A phenylalanine on one helix of 2-iminobutanoate/2-iminopropanoate deaminase lies at the heart of the site considered here, among small and polar side chains and a few charges. The binder is a nanobody, and both chains are numbered sequentially rather than by an antibody scheme. Every structure and binding outcome comes from a prediction model, and none from an assay.

The target sequence is: MKLIYTDQAPAAVGPYSQAVQLSNGFLYISGQLGFDPKTMVLGTDIQTQASQVLANINAILIAANYNKNNVVKTTILLKDINDFSVVNEVYETFFGLHKPARSTFAVKDLPKAGLVEIEIIAFK

The starting nanobody is: QVQLVESGGGLVQAGGSLRLSCGASGTLENIYMMGWYRQASGKQRELVASIDSDGIAGYADSVKGRFTISRDNAKNTVYLQMNSLKPEDTAVYYCKAMELSGGRLSMYWGQGTQVTVSS

Predicted structure:
């Protein structure tokens, strides 16, 4: 089992890793919020946060020698379900015609008043 | 400012072919994806073909085997070769790009080009 780290995504500020890679080819990426990895400032709107979430995920994938086409499952957590269409546009542009399995749902609150959080399972 | 410009649309008979191009007027740094969307009258815009930074292409089932997306890295241009066109391919076709620059992802749309396939 290998713990993944990159300074191109927000540092883990608690008892977790950015990602965990298993020897069987699975990669588990912790739920990402829309923080800028250098400033740790959260974007001001849903489109900015969703874009930064996917940029952070991409940085972690690269650090593990995976890419977006290795993603098999996504889970999208929304503070407000009415933000689904905006998040979905950014998500579709990021993945293109690669279509991972997906769950999407609204939650009562996200850490640090985030608007969107996405977690990833990848395999290769 | 980056602008995407489509060309190559027009009127064609069923069974015919068209080739769409999409070029950027500015500099794009890290291009994650370029793709073609289409919107038929009264329908939602849908992604029909995409190509990523590694050159891996994807296609919607409705166009698979008939459409081919390709990329000219030297010209920063993406193409859509559309063969065996059907009346149901009639739509406005839009180019889209996603760029990573300065740790941020940005999306850009073209203005669209009309494709009309007559029976």

Each trial alters the parent sequence, meaning the best design so far. Substitutions always refer to the binder.

The first trial combines Y32R, S50D and G58Y. In CDR1, Y32 hydrogen bonds to the target's N58 and rests against its F94; in CDR2, S50 bonds to the backbone of target L97, which G58 grazes. Together the changes greatly decrease predicted affinity. No reliable complex emerges, and the new charges and added bulk cannot be judged separately.

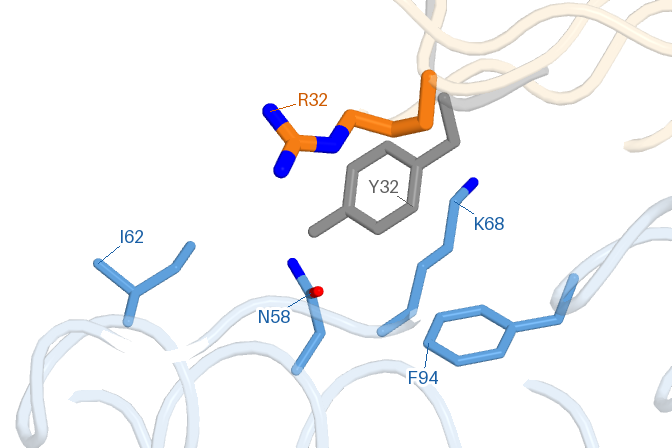
Y32R is overlaid on the parent pose near target N58, K68 and F94, with the old side chain gray, the new one orange and target residues blue. Each close-up shows one of several predicted models, with close polar atoms joined by dashes; the text goes by what most predictions agree on, which may be fewer bonds.

Trial 2 introduces G58V, L100H and L105M. G58 brushes target L97 and L100 brushes target A55, while L105, in CDR3, nestles among the target's S51, L54, A55 and F94. The model suggests much looser binding. The nanobody cannot be placed with confidence; losing leucine's fit at 105 is one possible cause.

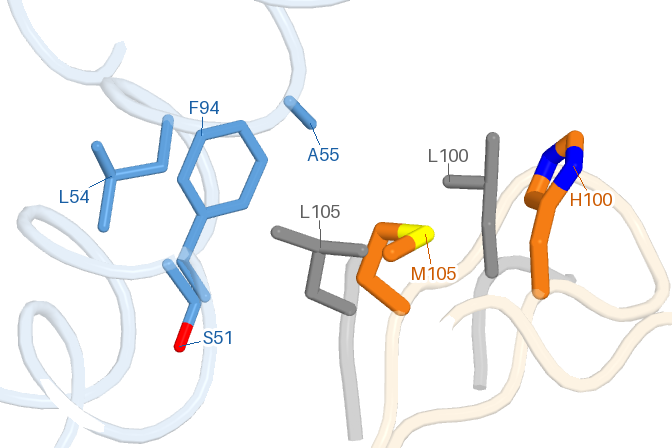
L105M and L100H are overlaid on the parent pose beside target S51, L54, A55 and F94.

Trial 3 makes I56L, G103E and M107L. I56 skims target N69, the G103 backbone bonds to target Q52, and M107 lies against target V90 and T93. The predicted verdict is a severely impaired binder. Its pose is uncertain, perhaps because glutamate approaches the target's acidic D36, though no substitution is isolated.

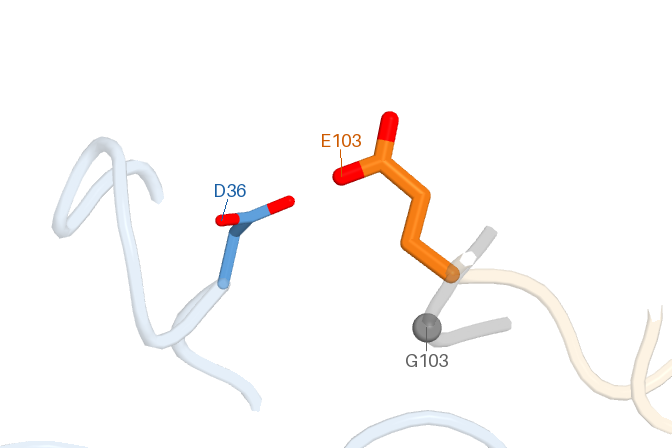
G103E is overlaid on the parent pose near target D36.

Trial 4 joins Y32M, Y59W and L105I, altering the tyrosine at target N58 and F94, a tyrosine grazing target L97, and the nestled leucine. Predicted binding is lower. M32 keeps both neighbors but exchanges the N58 hydrogen bond for a backbone bond to target K68, which binder D52 now also contacts. W59 remains peripheral, and I105 no longer reaches F94, a plausible contributor to the loss.

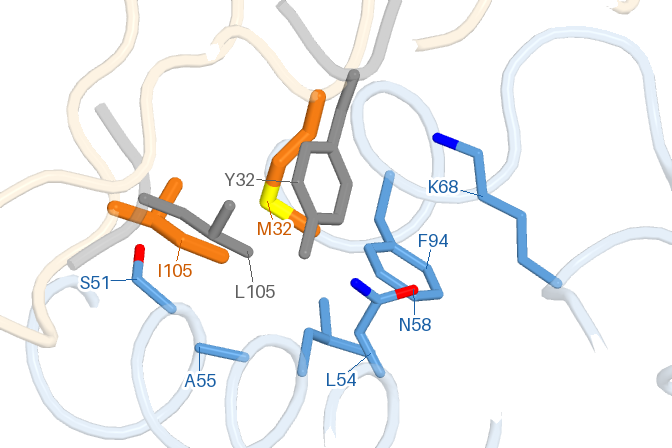
L105I and Y32M appear with target S51, L54, A55, N58, K68 and F94.

Trial 5 tests L105E alone, at the spot bounded by target S51, L54, A55 and F94. Computed binding is sharply reduced. No dependable pose remains, probably because a carboxylate gives up water poorly in such nonpolar surroundings.

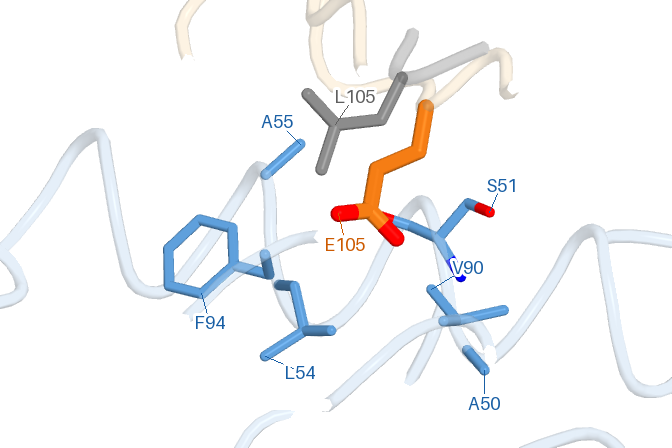
L105E is overlaid on the parent pose among target S51, L54, A55, V90 and F94.

Trial 6 combines Y32K, Y59W and L105R, replacing both residues that flank target F94 in that trio and the tyrosine near target L97. Predicted recognition is much poorer. The model settles on no pose, and since it did so with W59 in trial 4, the two positive charges are the likelier cause.

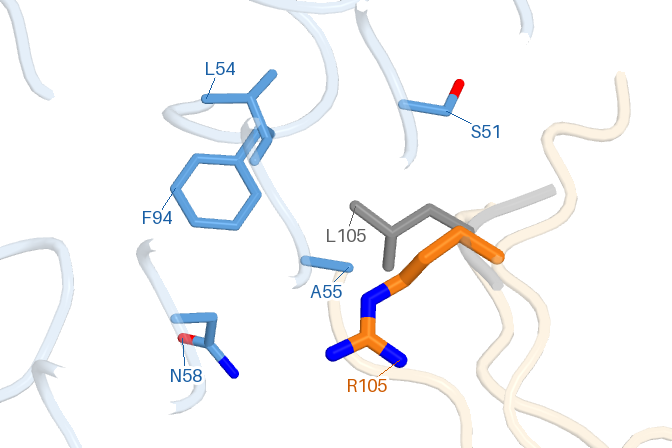
L105R is overlaid on the parent pose near target L54, A55, N58 and F94.

Trial 7 makes M33I in CDR1, where methionine leans on target T93. The change greatly increases predicted affinity, and the variant becomes the parent sequence. I33 lightly touches the target's K68, T93, F94, F95 and G96. Such faint contacts hardly explain the gain, although a shorter, stiffer side chain may let the loop seat better.

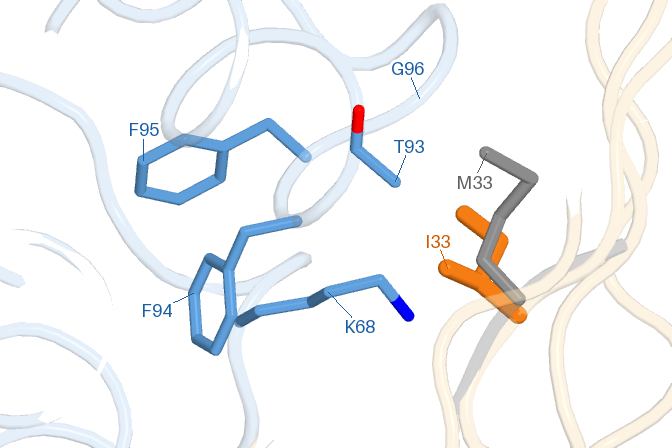
M33I appears with target K68, T93, F94, F95 and G96.

Trial 8 adds D54E, G103Q and R104K. D54 skims target N67, G103 makes its backbone bond to target Q52, and R104 forms a salt bridge with target D36. The modeled complex suggests tighter binding, and all three substitutions are carried forward. E54 stays marginal, Q103 keeps the backbone bond and reaches target Q8, and K104 keeps the salt bridge while also bonding to Q52. These additions may account for the gain, but credit cannot be divided.

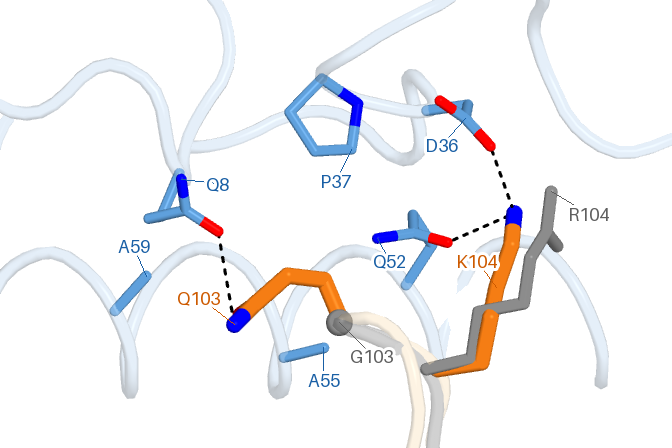
G103Q and R104K appear with target Q8, D36, P37 and Q52.

Trial 9 tests Y32L, where tyrosine bonds to target N58 and now contacts target K68 as well as F94. The predicted verdict is an equivalent binder, so the parent sequence stands. Leucine only brushes those three residues, while binder I33 settles against K68. The tyrosine's hydrogen bond thus seems dispensable here.

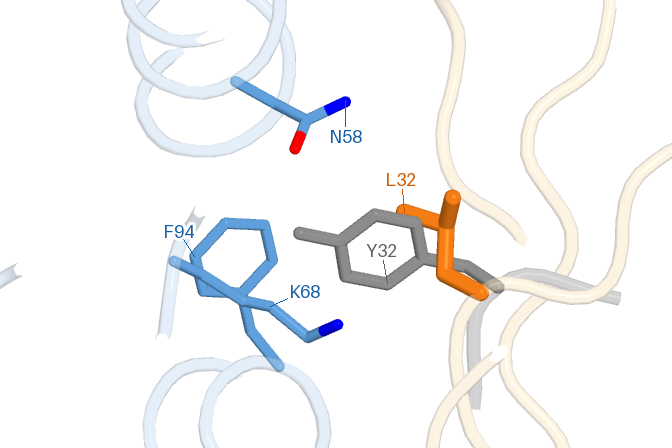
Y32L appears with target N58, K68 and F94.

Trial 10 makes I56T at a CDR2 position that skims target N69. Predicted binding holds steady, and the substitution is not kept. Threonine makes equally faint contact, suggesting that polarity matters little at this edge.

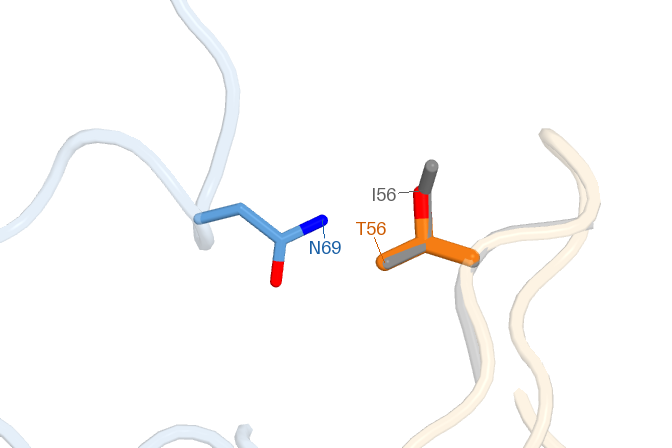
I56T appears beside target N69.

Trial 11 introduces M34V, at a CDR1 residue without lasting target contact. Computed binding is essentially unaltered, and methionine stays. Valine is likewise out of reach of the target, which probably explains the tolerance, although binder S50 loses a contact with target G96.

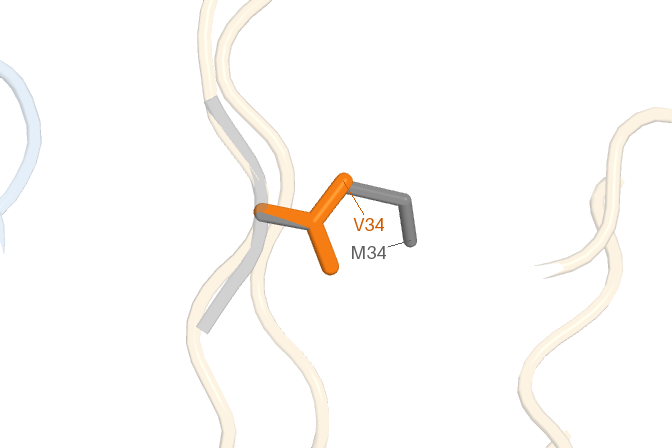
M34V is shown with no target residue close enough to draw.

Trial 12 makes S50G, where serine sits against target G96 and bonds to the L97 backbone. Predicted recognition is far poorer. The complex is no longer reliably modeled. Glycine has no hydroxyl to offer the target loop and may also loosen the binder's own strand.

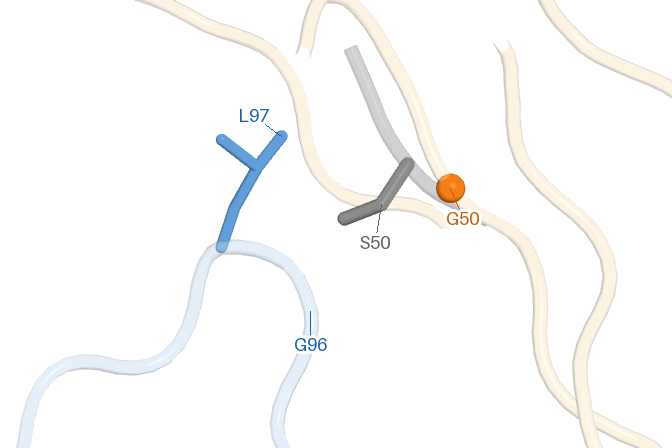
S50G appears with target G96 and L97.

Trial 13 tests K104N, replacing the lysine that engages target D36 and Q52. The change greatly decreases predicted affinity. Asparagine merely grazes Q52 and the salt bridge disappears; binder Q103 gains target P37, while S50 loses target G96. Since both arginine and lysine pair with D36, a long, positive side chain appears to be the requirement.

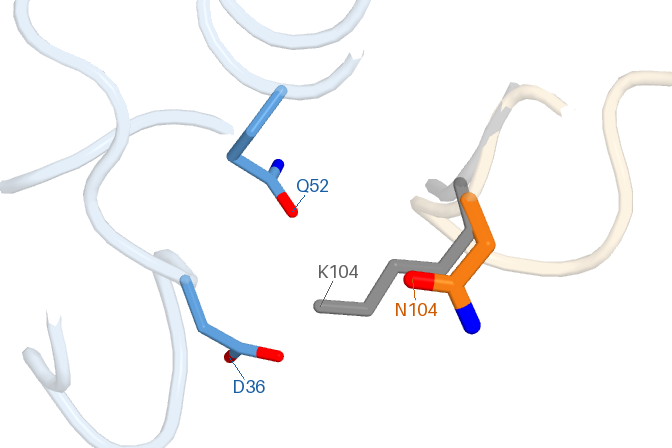
K104N appears with target D36 and Q52.

Trial 14 makes I56L alone, again at the light contact with target N69. The model suggests no real change in binding, and isoleucine is retained. Leucine lies more fully against N69 without evident benefit. This tolerance points to G103E or M107L as the source of the loss in trial 3.

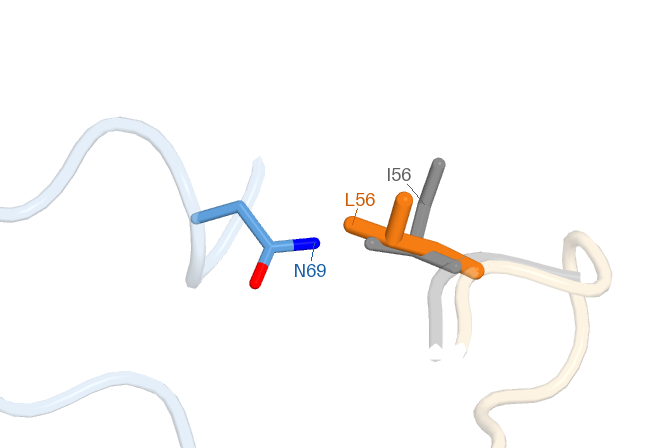
I56L appears beside target N69.

Trial 15 combines D52K, Q103R and L105I. D52 forms a salt bridge with target K68 and bonds to target N69, Q103 meets target Q8 and Q52, and L105 reaches target F94. The predicted verdict is a badly impaired binder. No trustworthy pose is found. Lysine facing K68 would turn attraction into repulsion, though the other substitutions may contribute.

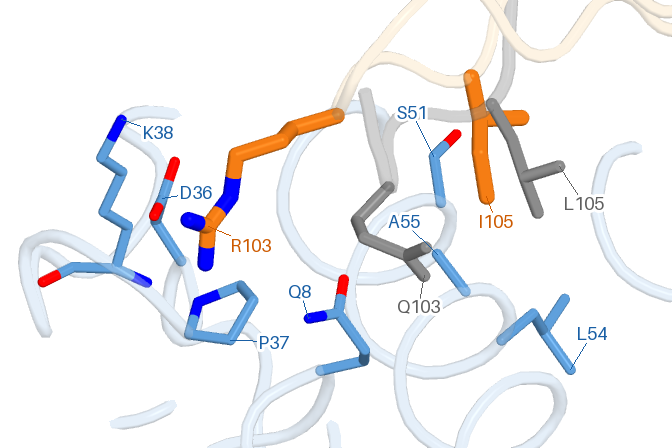
Q103R and L105I are overlaid on the parent pose near target Q8, D36, S51, L54 and A55.

Trial 16 tests L105T, at the leucine held by target S51, L54, A55 and F94. Predicted binding is much lower. The nanobody shifts, and T105 instead hydrogen bonds to the target's Q47, T48 and S51. Some contacts form elsewhere, but those with target K68, E92 and G96 are thinned. Threonine is probably too small and polar to anchor the original pose.

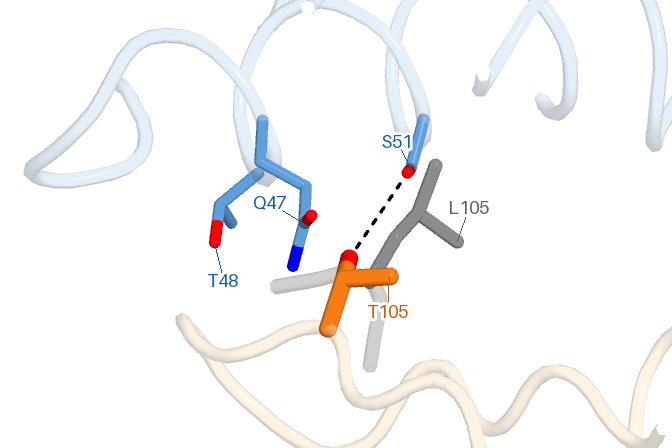
L105T appears with target Q47, T48 and S51, with the old binder overlaid on the new pose.

Trial 17 makes D52E, where aspartate engages target K68 and N69. Computed binding is reduced. Glutamate keeps both interactions, but binder S50 loses target G96 and its bond to L97, and binder L47 loses target E92. The extra methylene may push this face of the nanobody away.

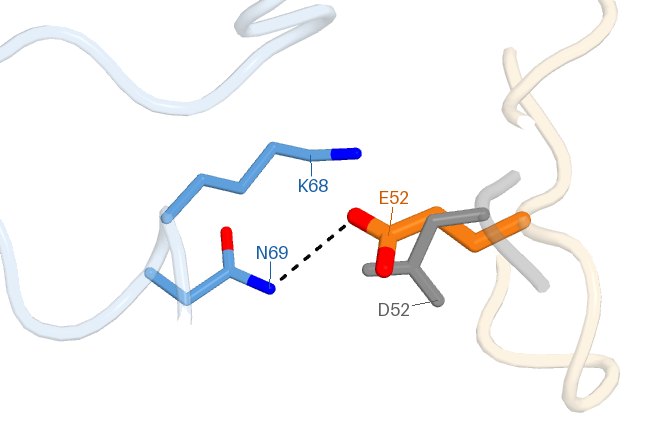
D52E appears with target K68 and N69.

The best design overall comes from trial 8 and carries M33I, D54E, G103Q and R104K. It has a confidently modeled interface and is predicted to bind far better than the starting nanobody.

Its sequence is: QVQLVESGGGLVQAGGSLRLSCGASGTLENIYIMGWYRQASGKQRELVASIDSEGIAGYADSVKGRFTISRDNAKNTVYLQMNSLKPEDTAVYYCKAMELSGQKLSMYWGQGTQVTVSS

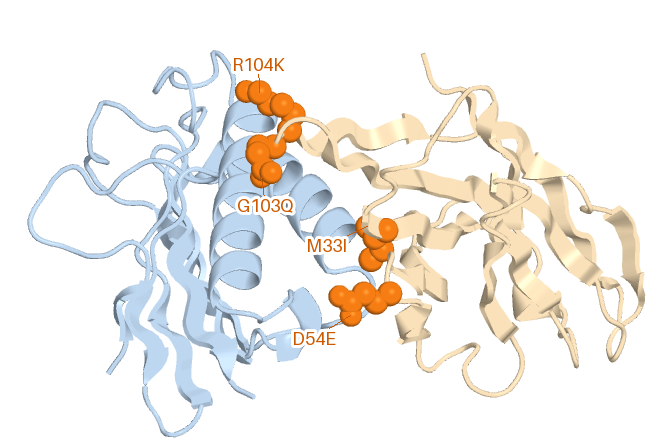
The final complex shows the target in pale blue and the binder in pale orange, with side chains that differ from the start as orange spheres.

The predictions favor a nonpolar center on this target, bordered by well-placed polar contacts. At the center, they prefer leucine at binder position 105, against target L54, A55 and F94, and isoleucine over methionine at 33. Position 32 accepts tyrosine or leucine. Binder M98 and M107 cover target V90, T93 and F94, with L47 beside the target's loop and K96 paired with target E89, although none of these four is tested alone.

Around that center, the model favors a long positive side chain at 104 for target D36, a short acid at 52 for target K68 and N69, and serine at 50 for the target's L97 backbone. Positions 34 and 56 tolerate the modest changes tried. The predictions argue against charged or small polar residues at 105, removing the charge at 104, lengthening the acid at 52, and stripping the side chain from 50.